Researcher: The target is a TIR domain-containing protein from Actinomycetes: MVFGGAREALRKSAKLDSYDIFLSHSFRDAEIILGVKKILERSGRTVYVDWIEDAQLDRSSVTAETADLLRRRMKQSLSLVYAYSESSTTSKWMPWELGYFDGYRSGQSIGIMPLVSGPGVKPAGQEYLGLYPRVEELKSESGRLLPYVVRGPGDGTQWKSLEDLGRATSSFKRLANGR

The starting design is a 73-residue minibinder: MSIKSDYVVIGSKVDKNGIQTFELVKKKDLDNPDKSRIIVEGGVYRYQKKDKDGKWITIKELYIASTEITIKD

Co-folded model of the target and the binder:
């Protein structure tokens, strides 16, 4: 049973013509990123992860061929989610991917998703990352933690559905004012 | 030093509270999936290995950041 599931998952790992989310991440987070991909997919999003979808890709070196492939995949994607962690601060590709995608589509198609080491840990900020909305888990009415697009501090927090990231006609909602 | 992950999903389930759990193992360990795994549960990511007594020990944890705000969705 368990072995059959893993083999089936491998057979189903195939390239798509388009993606909802280009998941920008550090290769040092690769093991965890597979879980992140599954969480985002549970929200109904198709998610590009380069070492899954283009297994032959070698991101350890900066080459023109790798850049061309990544640009093509970003152009196939409606949005970019930047999986920000301590590991991502040393990535050479992540800042380049962010800049390219911002220029190609817009900053409103980008979400910064902080990955942290424990509950309540605040991620270290990078000034330019504050230009973009965040992808964070919020508590739904059912009590479940689910990923949403979020902006603004504290009581002024605005949010929208993850599926609205990168969509042309979407607007943020405010927190309920007590009604 | 390898920069590629070779993990694959071997299962998932949803408990009665709607919490989804994913289990991932390395491709090379497909015929011995008890050697190491990644468990993703309720926004918590755990990389685990078995000790000599067969008990899963967590090596690394990672969380998607959350805000303590309840929304009407």
């Amino acid at each position: 049973m368990v072995f059959g599931g893993a083999r089936e998952a491998l057979r189903k790992s195939a390239k798509l013509d388009s993606y909802d989310i280009f998941l920008s991440h550090s290769f040092r987070d690769a093991e965890i990123i597979l879980g992140v991909k599954k969480i985002l997919e549970r929200s109904g999003r198709t998610v590009y992860v380069d070492w899954i979808e283009d297994a032959q890709l070698d991101r350890s070196s900066v080459t023109a061929e790798t850049a061309d492939l990544l640009r093509r995949r970003m152009k196939q994607s409606l949005s970019l989610v930047y999986a920000y962690s301590e590991s991502s601060t040393t990535s050479k590709w992540m800042p380049w991917e962010l800049g390219y995608f911002d220029g190609y589509r817009s900053g409103q198609s980008i979400g910064i998703m902080p990955l942290v080491s424990g509950p309540g840990v605040k991620p270290a900020g990078q000034e330019y990352l504050g230009l973009y909305p965040r992808v964070e888990e919020l508590k739904s009415e059912s009590g479940r933690l689910l990923p949403y697009v979020v902006r603004g501090p504290g009581d002024g927090t605005q949010w929208k559905s993850l599926e609205d990231l990168g969509r042309a006609t979407s607007s943020f909602k405010r927190l309920a004012n007590g009604r | 030093m390898s920069i590629k992950s070779d993990y694959v999903v071997i299962g998932s389930k949803v408990d009665k509270n709607g919490i989804q759990t994913f289990e991932l193992v390395k491709k090379k360990d497909l015929d011995n999936p008890d050697k190491s795994r990644i468990i993703v549960e309720g926004g918590v990511y755990r990389y685990q290995k078995k000790d000599k007594d067969g008990k899963w020990i967590t090596i690394k944890e990672l969380y998607i950041a959350s805000t303590e705000i309840t929304i009407k969705d």

Where does it sit?

Modeller: Its strands cover the target helix around Ile32 and pair with the target backbone at Pro114 to Val116 and Glu137 to Glu141. All structures and outcomes here are computed predictions, unchecked by experiment.

Researcher: Call the best design so far the parent sequence. Is mutating binder Gly18 to Gln, Leu62 to Phe and Lys72 to His bad news for binding?

Modeller: Yes, the prediction is bad news. In the parent sequence, Leu62 on strand 5 rests against target Ile32 and Leu115, loop residue Lys72 meets target Glu141, and Gly18 grazes target Arg144. The candidate has no reliable pose, and no single mutation can be blamed.

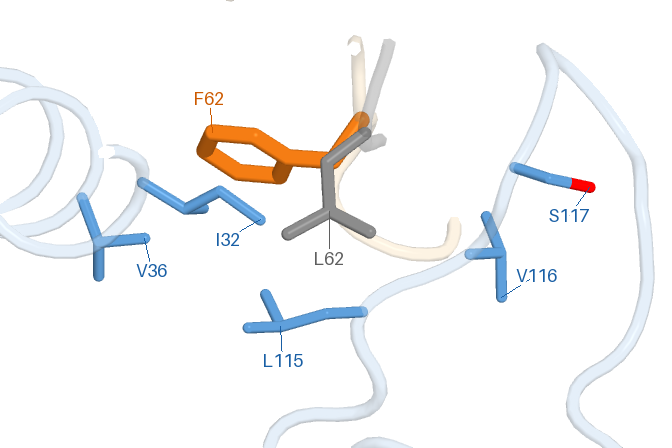
Leu62 to Phe near target Ile32 and Leu115, with the old side chain gray, the new one orange and target residues blue. Each close-up shows one of several predicted models, with close polar atoms joined by dashes; some don't hold up in repeat predictions, and the text doesn't count them.

Researcher: Can Trp56 to Tyr with Ala65 to Ser out-bind the parent sequence?

Modeller: No, it is predicted to fall short, with no convincing placement. Trp56 has no steady contact, while loop residue Ala65 makes backbone hydrogen bonds with target Pro114 and Glu137. A hydroxyl may fit poorly there, though the mutations are not separated.

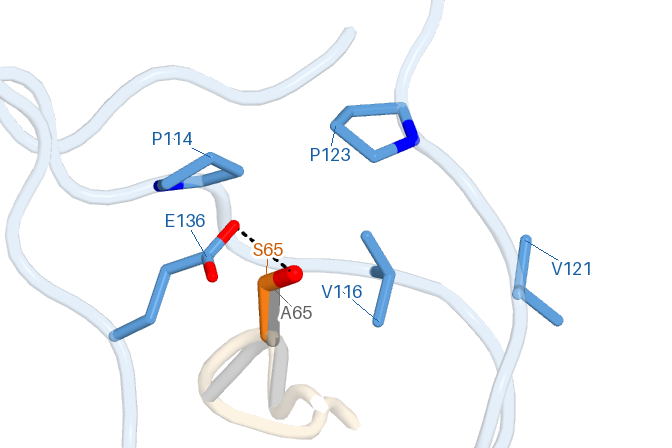
Ala65 to Ser near target Pro114 and Glu136.

Researcher: Judge Asp31 to Ile, Thr70 to Trp and Ile71 to Asp: does binding drop?

Modeller: Yes, predicted binding drops, and the pose is uncertain. Binder Asp31 has no steady partner. On strand 6, Thr70 touches target Lys139, and Ile71 nestles among target Leu138, Tyr148 and Trp159. Putting a charge into that hydrophobic patch is plausibly costly.

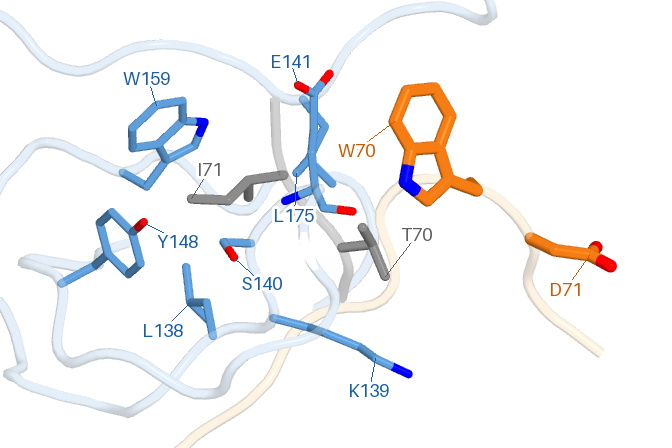
Ile71 to Asp and Thr70 to Trp, overlaid on the parent pose, near target Lys139, Tyr148 and Trp159.

Researcher: What's Leu62 to Tyr alone likely to do to binding?

Modeller: Likely diminish it. Leucine suits the nonpolar target Ile32 and Leu115. With tyrosine in this parent sequence, no dependable pose emerges, so the contacts cannot say why.

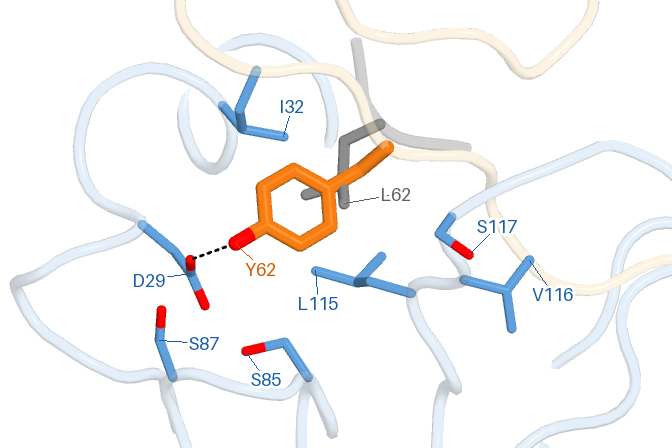
Leu62 to Tyr near target Asp29, Ile32 and Leu115.

Researcher: Are Gly43 to Lys and Ile71 to Asn bad news?

Modeller: Yes, bad news for modelled binding, with no settled pose. Loop residue Gly43 only brushes target Glu137. The polar asparagine may be a poor substitute for Ile71 against the target's aromatic rings, but the lysine could also matter.

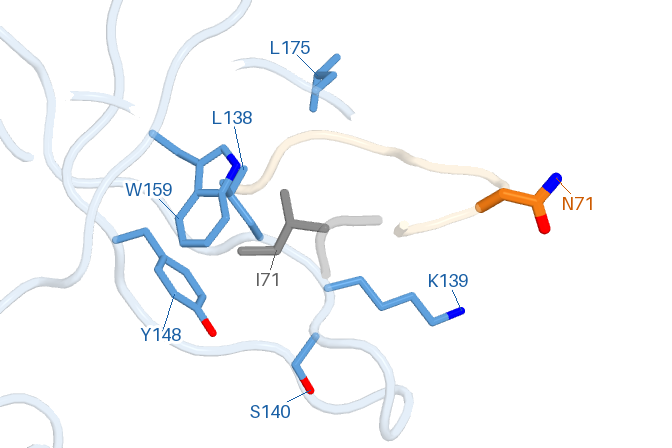
Ile71 to Asn, overlaid on the parent pose, near target Leu138, Tyr148 and Trp159.

Researcher: Can Ile64 to Glu with Ile69 to Trp beat the parent sequence?

Modeller: No, it falls short in the prediction and cannot be placed reliably. Ile64 on strand 5 lies against target Met113 and Glu137, and Ile69 on strand 6 against target Thr157 and Leu175. Repulsion between glutamates or tryptophan's bulk could be responsible.

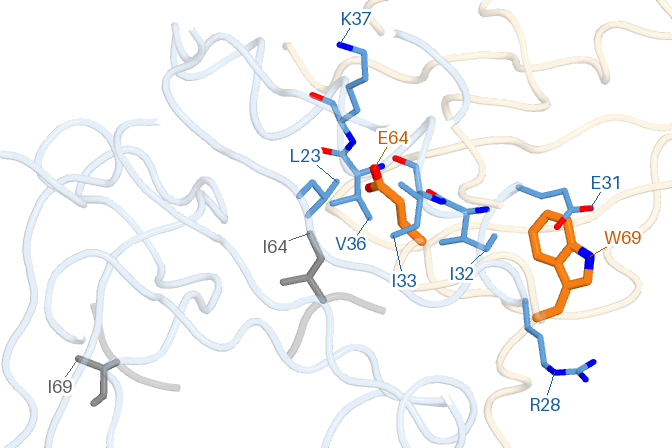
Ile64 to Glu and Ile69 to Trp, overlaid on the parent pose, with target Glu31, Ile32 and Val36.

Researcher: Judge Pro33 to Trp, Tyr63 to Ile and Asp73 to Phe: does binding drop?

Modeller: No, it is expected to hold steady, and the parent sequence stays. Binder position 33 has no lasting contact either way. Ile63 keeps the backbone hydrogen bond to target Val116, suggesting the ring is dispensable. Terminal Phe73 gives up hydrogen bonds to target Glu141 and Tyr148, but also removes a negative charge near that glutamate, perhaps an even trade.

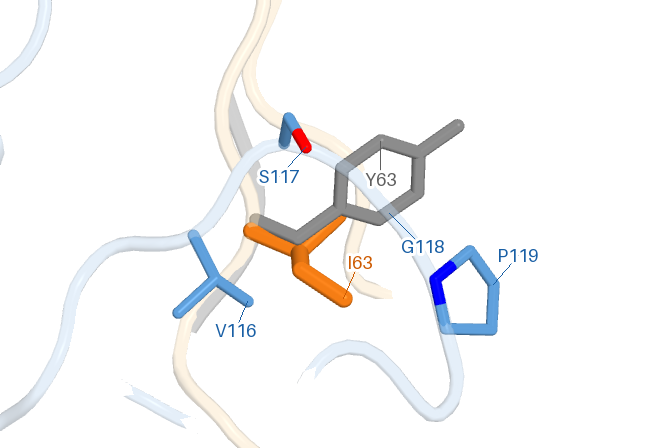
Tyr63 to Ile near target Val116 and Pro119.

Researcher: What's Leu62 to Glu likely to do?

Modeller: Likely diminish binding, leaving no trustworthy pose. A carboxylate is probably a poor replacement for leucine against hydrophobic target Ile32 and Leu115, especially with target Asp29 nearby.

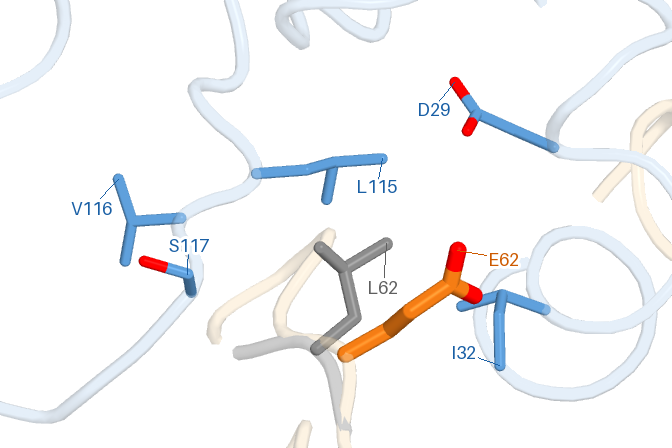
Leu62 to Glu, overlaid on the parent pose, near target Asp29, Ile32 and Leu115.

Researcher: Is Val9 to Ala bad news?

Modeller: No, neither good nor bad in the prediction, and it is not kept. Val9 on strand 1 touches target Leu34 and Lys38. Alanine loses both contacts, so they seem to contribute little.

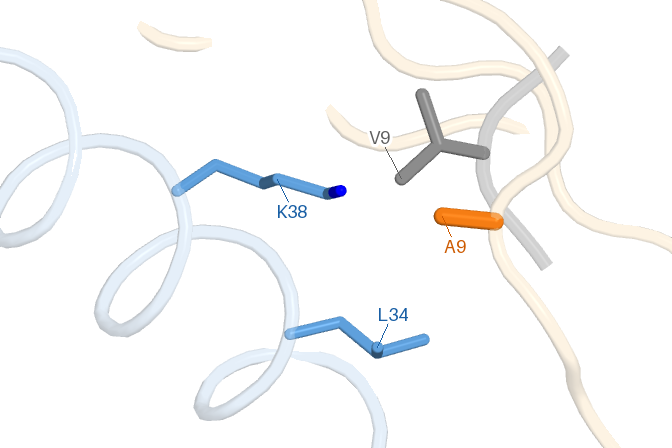
Val9 to Ala near target Leu34 and Lys38.

Researcher: Can a candidate with Ile3 to Val, Leu24 to Pro and Ile71 to Tyr out-bind the parent sequence?

Modeller: No, it is a predicted tie, so nothing carries forward. The pose shifts, Val3 loses target Phe27, and Pro24 only skims target Leu34. Tyr71 keeps the backbone pairing and contact with target Leu138, and hydrogen-bonds to target Tyr148, so an aromatic seems tolerable there.

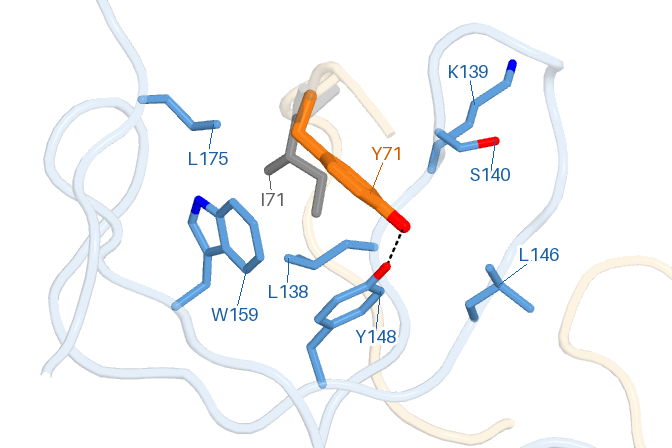
Ile71 to Tyr near target Leu138 and Tyr148.

Researcher: Judge Leu24 to Trp, Leu62 to Tyr and Ile64 to Tyr: does binding drop?

Modeller: Yes, computed binding drops, with no clear pose. The original strand residues meet target Leu34, Ile32 and Met113, respectively. Three larger rings at once may crowd the interface.

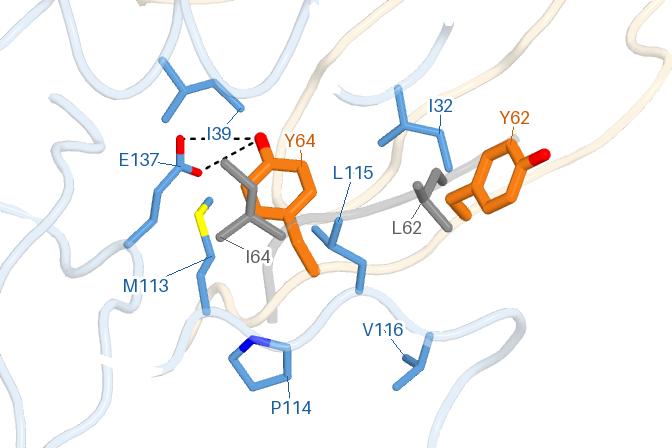
Ile64 to Tyr and Leu62 to Tyr near target Ile32, Met113 and Leu115.

Researcher: What are Ser5 to Gly and Gly43 to Asn likely to do?

Modeller: Likely enhance binding greatly, and this becomes the parent sequence. Both lie in loops: Gly5 loosens serine's contact with target Trp51, while Asn43 brushes target Leu145 as well as Glu137. Those light contacts hardly explain the gain. Elsewhere, binder Phe22 reaches target Arg42, and binder Tyr45 gains target Ile39 and a hydrogen bond to target Glu137, so the pair may help the sheet settle.

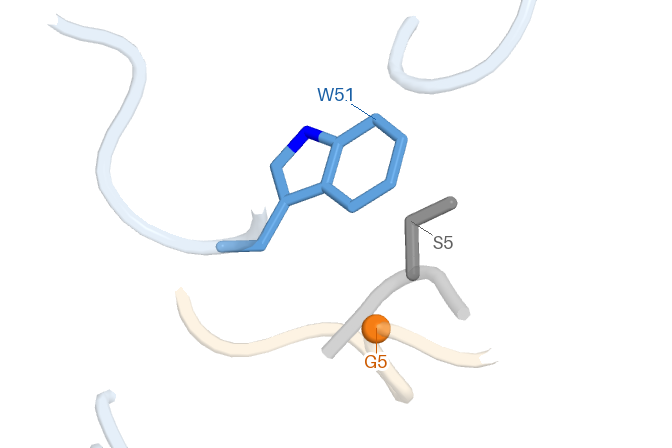
Ser5 to Gly near target Trp51, with the old binder overlaid on the new pose.

Researcher: In this parent sequence, is Leu62 to Tyr bad news?

Modeller: No, it's good news for predicted binding, and it is kept. Tyr62 retains target Ile32 and Leu115, adds target Ser85 and Val116, and hydrogen-bonds to target Asp29. The same mutation fares worse without the two loop changes, so they presumably let the ring be accommodated.

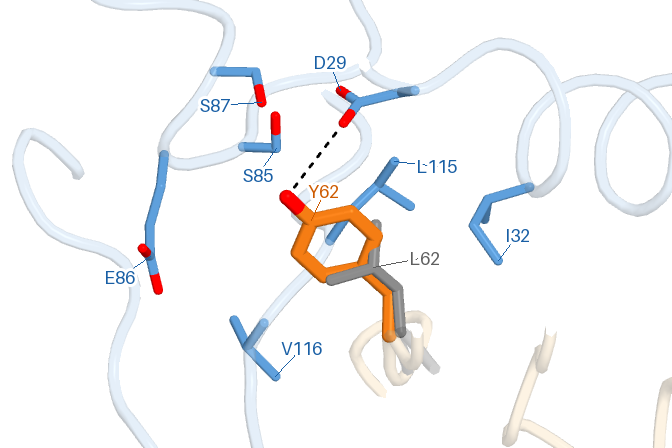
Leu62 to Tyr near target Asp29, Ile32, Ser85 and Leu115.

Researcher: Can Gly42 to Ile with Asn43 to Tyr out-bind that?

Modeller: No, it is predicted to fall far short, without a credible pose. Both original residues lightly touch target Glu137 and Leu145. Glycine and asparagine adopt backbone angles that most residues disfavor, so the replacements may distort this loop.

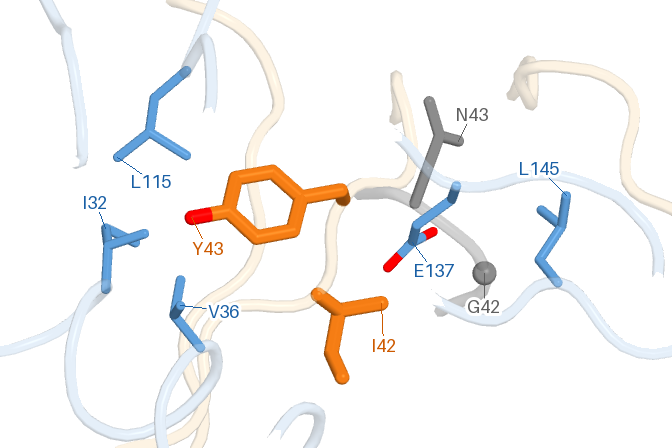
Asn43 to Tyr and Gly42 to Ile, overlaid on the parent pose, with target Glu137 and Leu145.

Researcher: Judge Val14 to Glu: does binding drop?

Modeller: No, modelled binding holds steady, and the parent sequence stays. On strand 1, simple contact with target Arg144 becomes a salt bridge, while binder Ile71 loses a backbone hydrogen bond to target Glu141. The two may cancel.

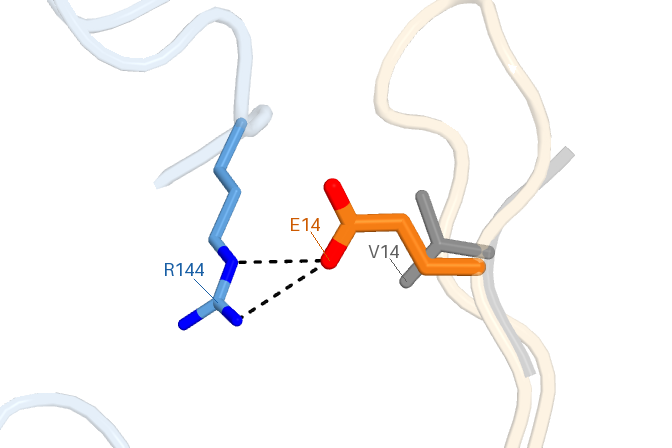
Val14 to Glu near target Arg144.

Researcher: What are Ile38 to Leu and Lys72 to Arg likely to do?

Modeller: Likely diminish binding sharply. Arg72 adds a salt bridge to target Glu141 but approaches the like-charged target Arg179. On strand 3, Ile38 rests on target Glu31 and Leu34, whereas leucine merely grazes that helix, and binder Ile3 loses the same two partners. Either conservative swap could be responsible.

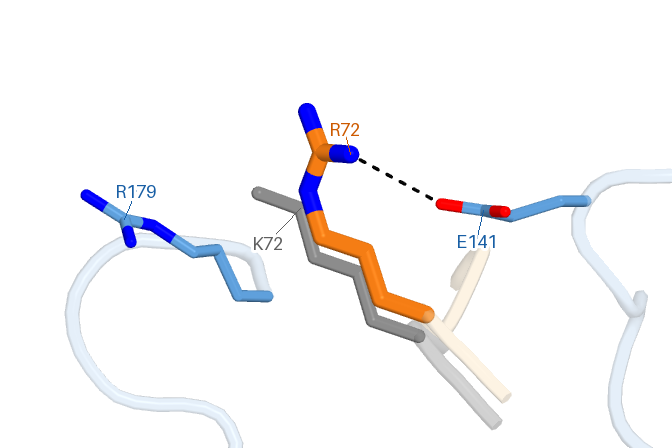
Lys72 to Arg near target Glu141 and Arg179.

Researcher: Are Tyr45 to Asn and Asp73 to Asn bad news?

Modeller: Yes, very bad news in the prediction, with the pose unresolved. Tyr45 on strand 4 covers target Ile32, Gly35, Val36 and Ile39, and Asp73 hydrogen-bonds to target Glu141 and Tyr148. Losing hydrophobic cover on the helix seems the likelier cause, though it is not isolated.

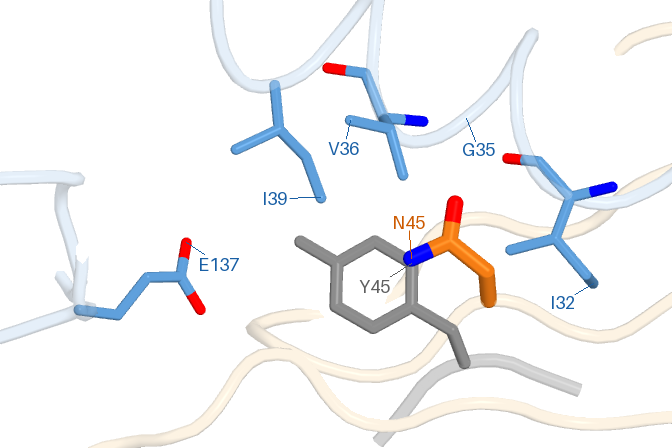
Tyr45 to Asn near target Ile32, Val36, Ile39 and Glu137.

Researcher: Can Val14 to Glu, Tyr45 to Ile and Tyr63 to Lys together out-bind the parent sequence?

Modeller: Yes, they are predicted to, and all three are kept. Ile45 covers the same four helix residues without tyrosine's hydrogen bond to target Glu137. Lys63 sheds contacts with target Ser117 through Pro119 but keeps the backbone bond to target Val116. Salt bridges form between Glu14 and target Arg144, and between binder Asp6 and target Lys37. The credit cannot be divided, although Glu14 alone only ties.

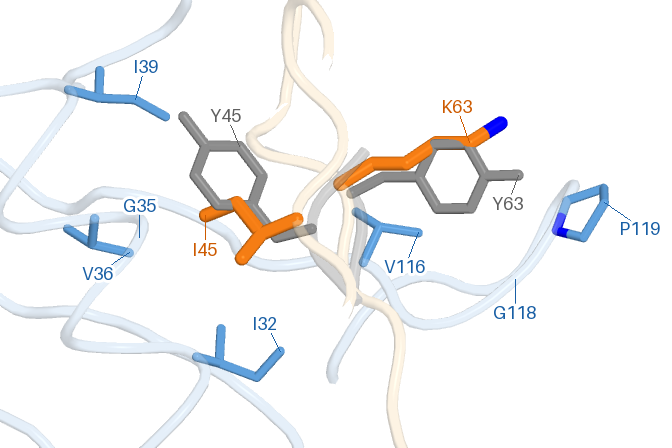
Tyr45 to Ile and Tyr63 to Lys near target Ile32, Ile39 and Val116.

Researcher: Which design is best overall?

Modeller: That last candidate, predicted to bind far better than the start, with a confidently modelled interface. It carries Gly5, Glu14, Asn43, Ile45, Tyr62 and Lys63: MSIKGDYVVIGSKEDKNGIQTFELVKKKDLDNPDKSRIIVEGNVIRYQKKDKDGKWITIKEYKIASTEITIKD

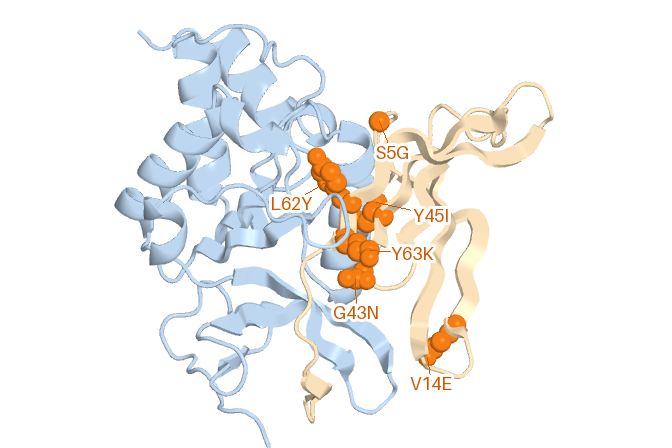
The final complex, with the target pale blue, the binder pale orange and side chains that differ from the start as orange spheres.

Researcher: What does this target want from a binder?

Modeller: The predictions favor backbone pairing through binder positions 63, 65, 67, 69 and 71, supported by hydrophobic side chains: Ile45 on the target helix, Ile64 against target Met113, and isoleucine or perhaps tyrosine at 71 by target Tyr148. They favor Gly5 and Asn43 together, and Tyr62 only with that pair present. Binder positions 9, 14 and 63 appear tolerant.

They disfavor glutamate at binder position 62. Less certainly, since these mutations come in combinations, they argue against small polar residues at 45, 65 and 71, an acid at 64, bulk at 42, 43 and 69, and pairing Leu38 with Arg72.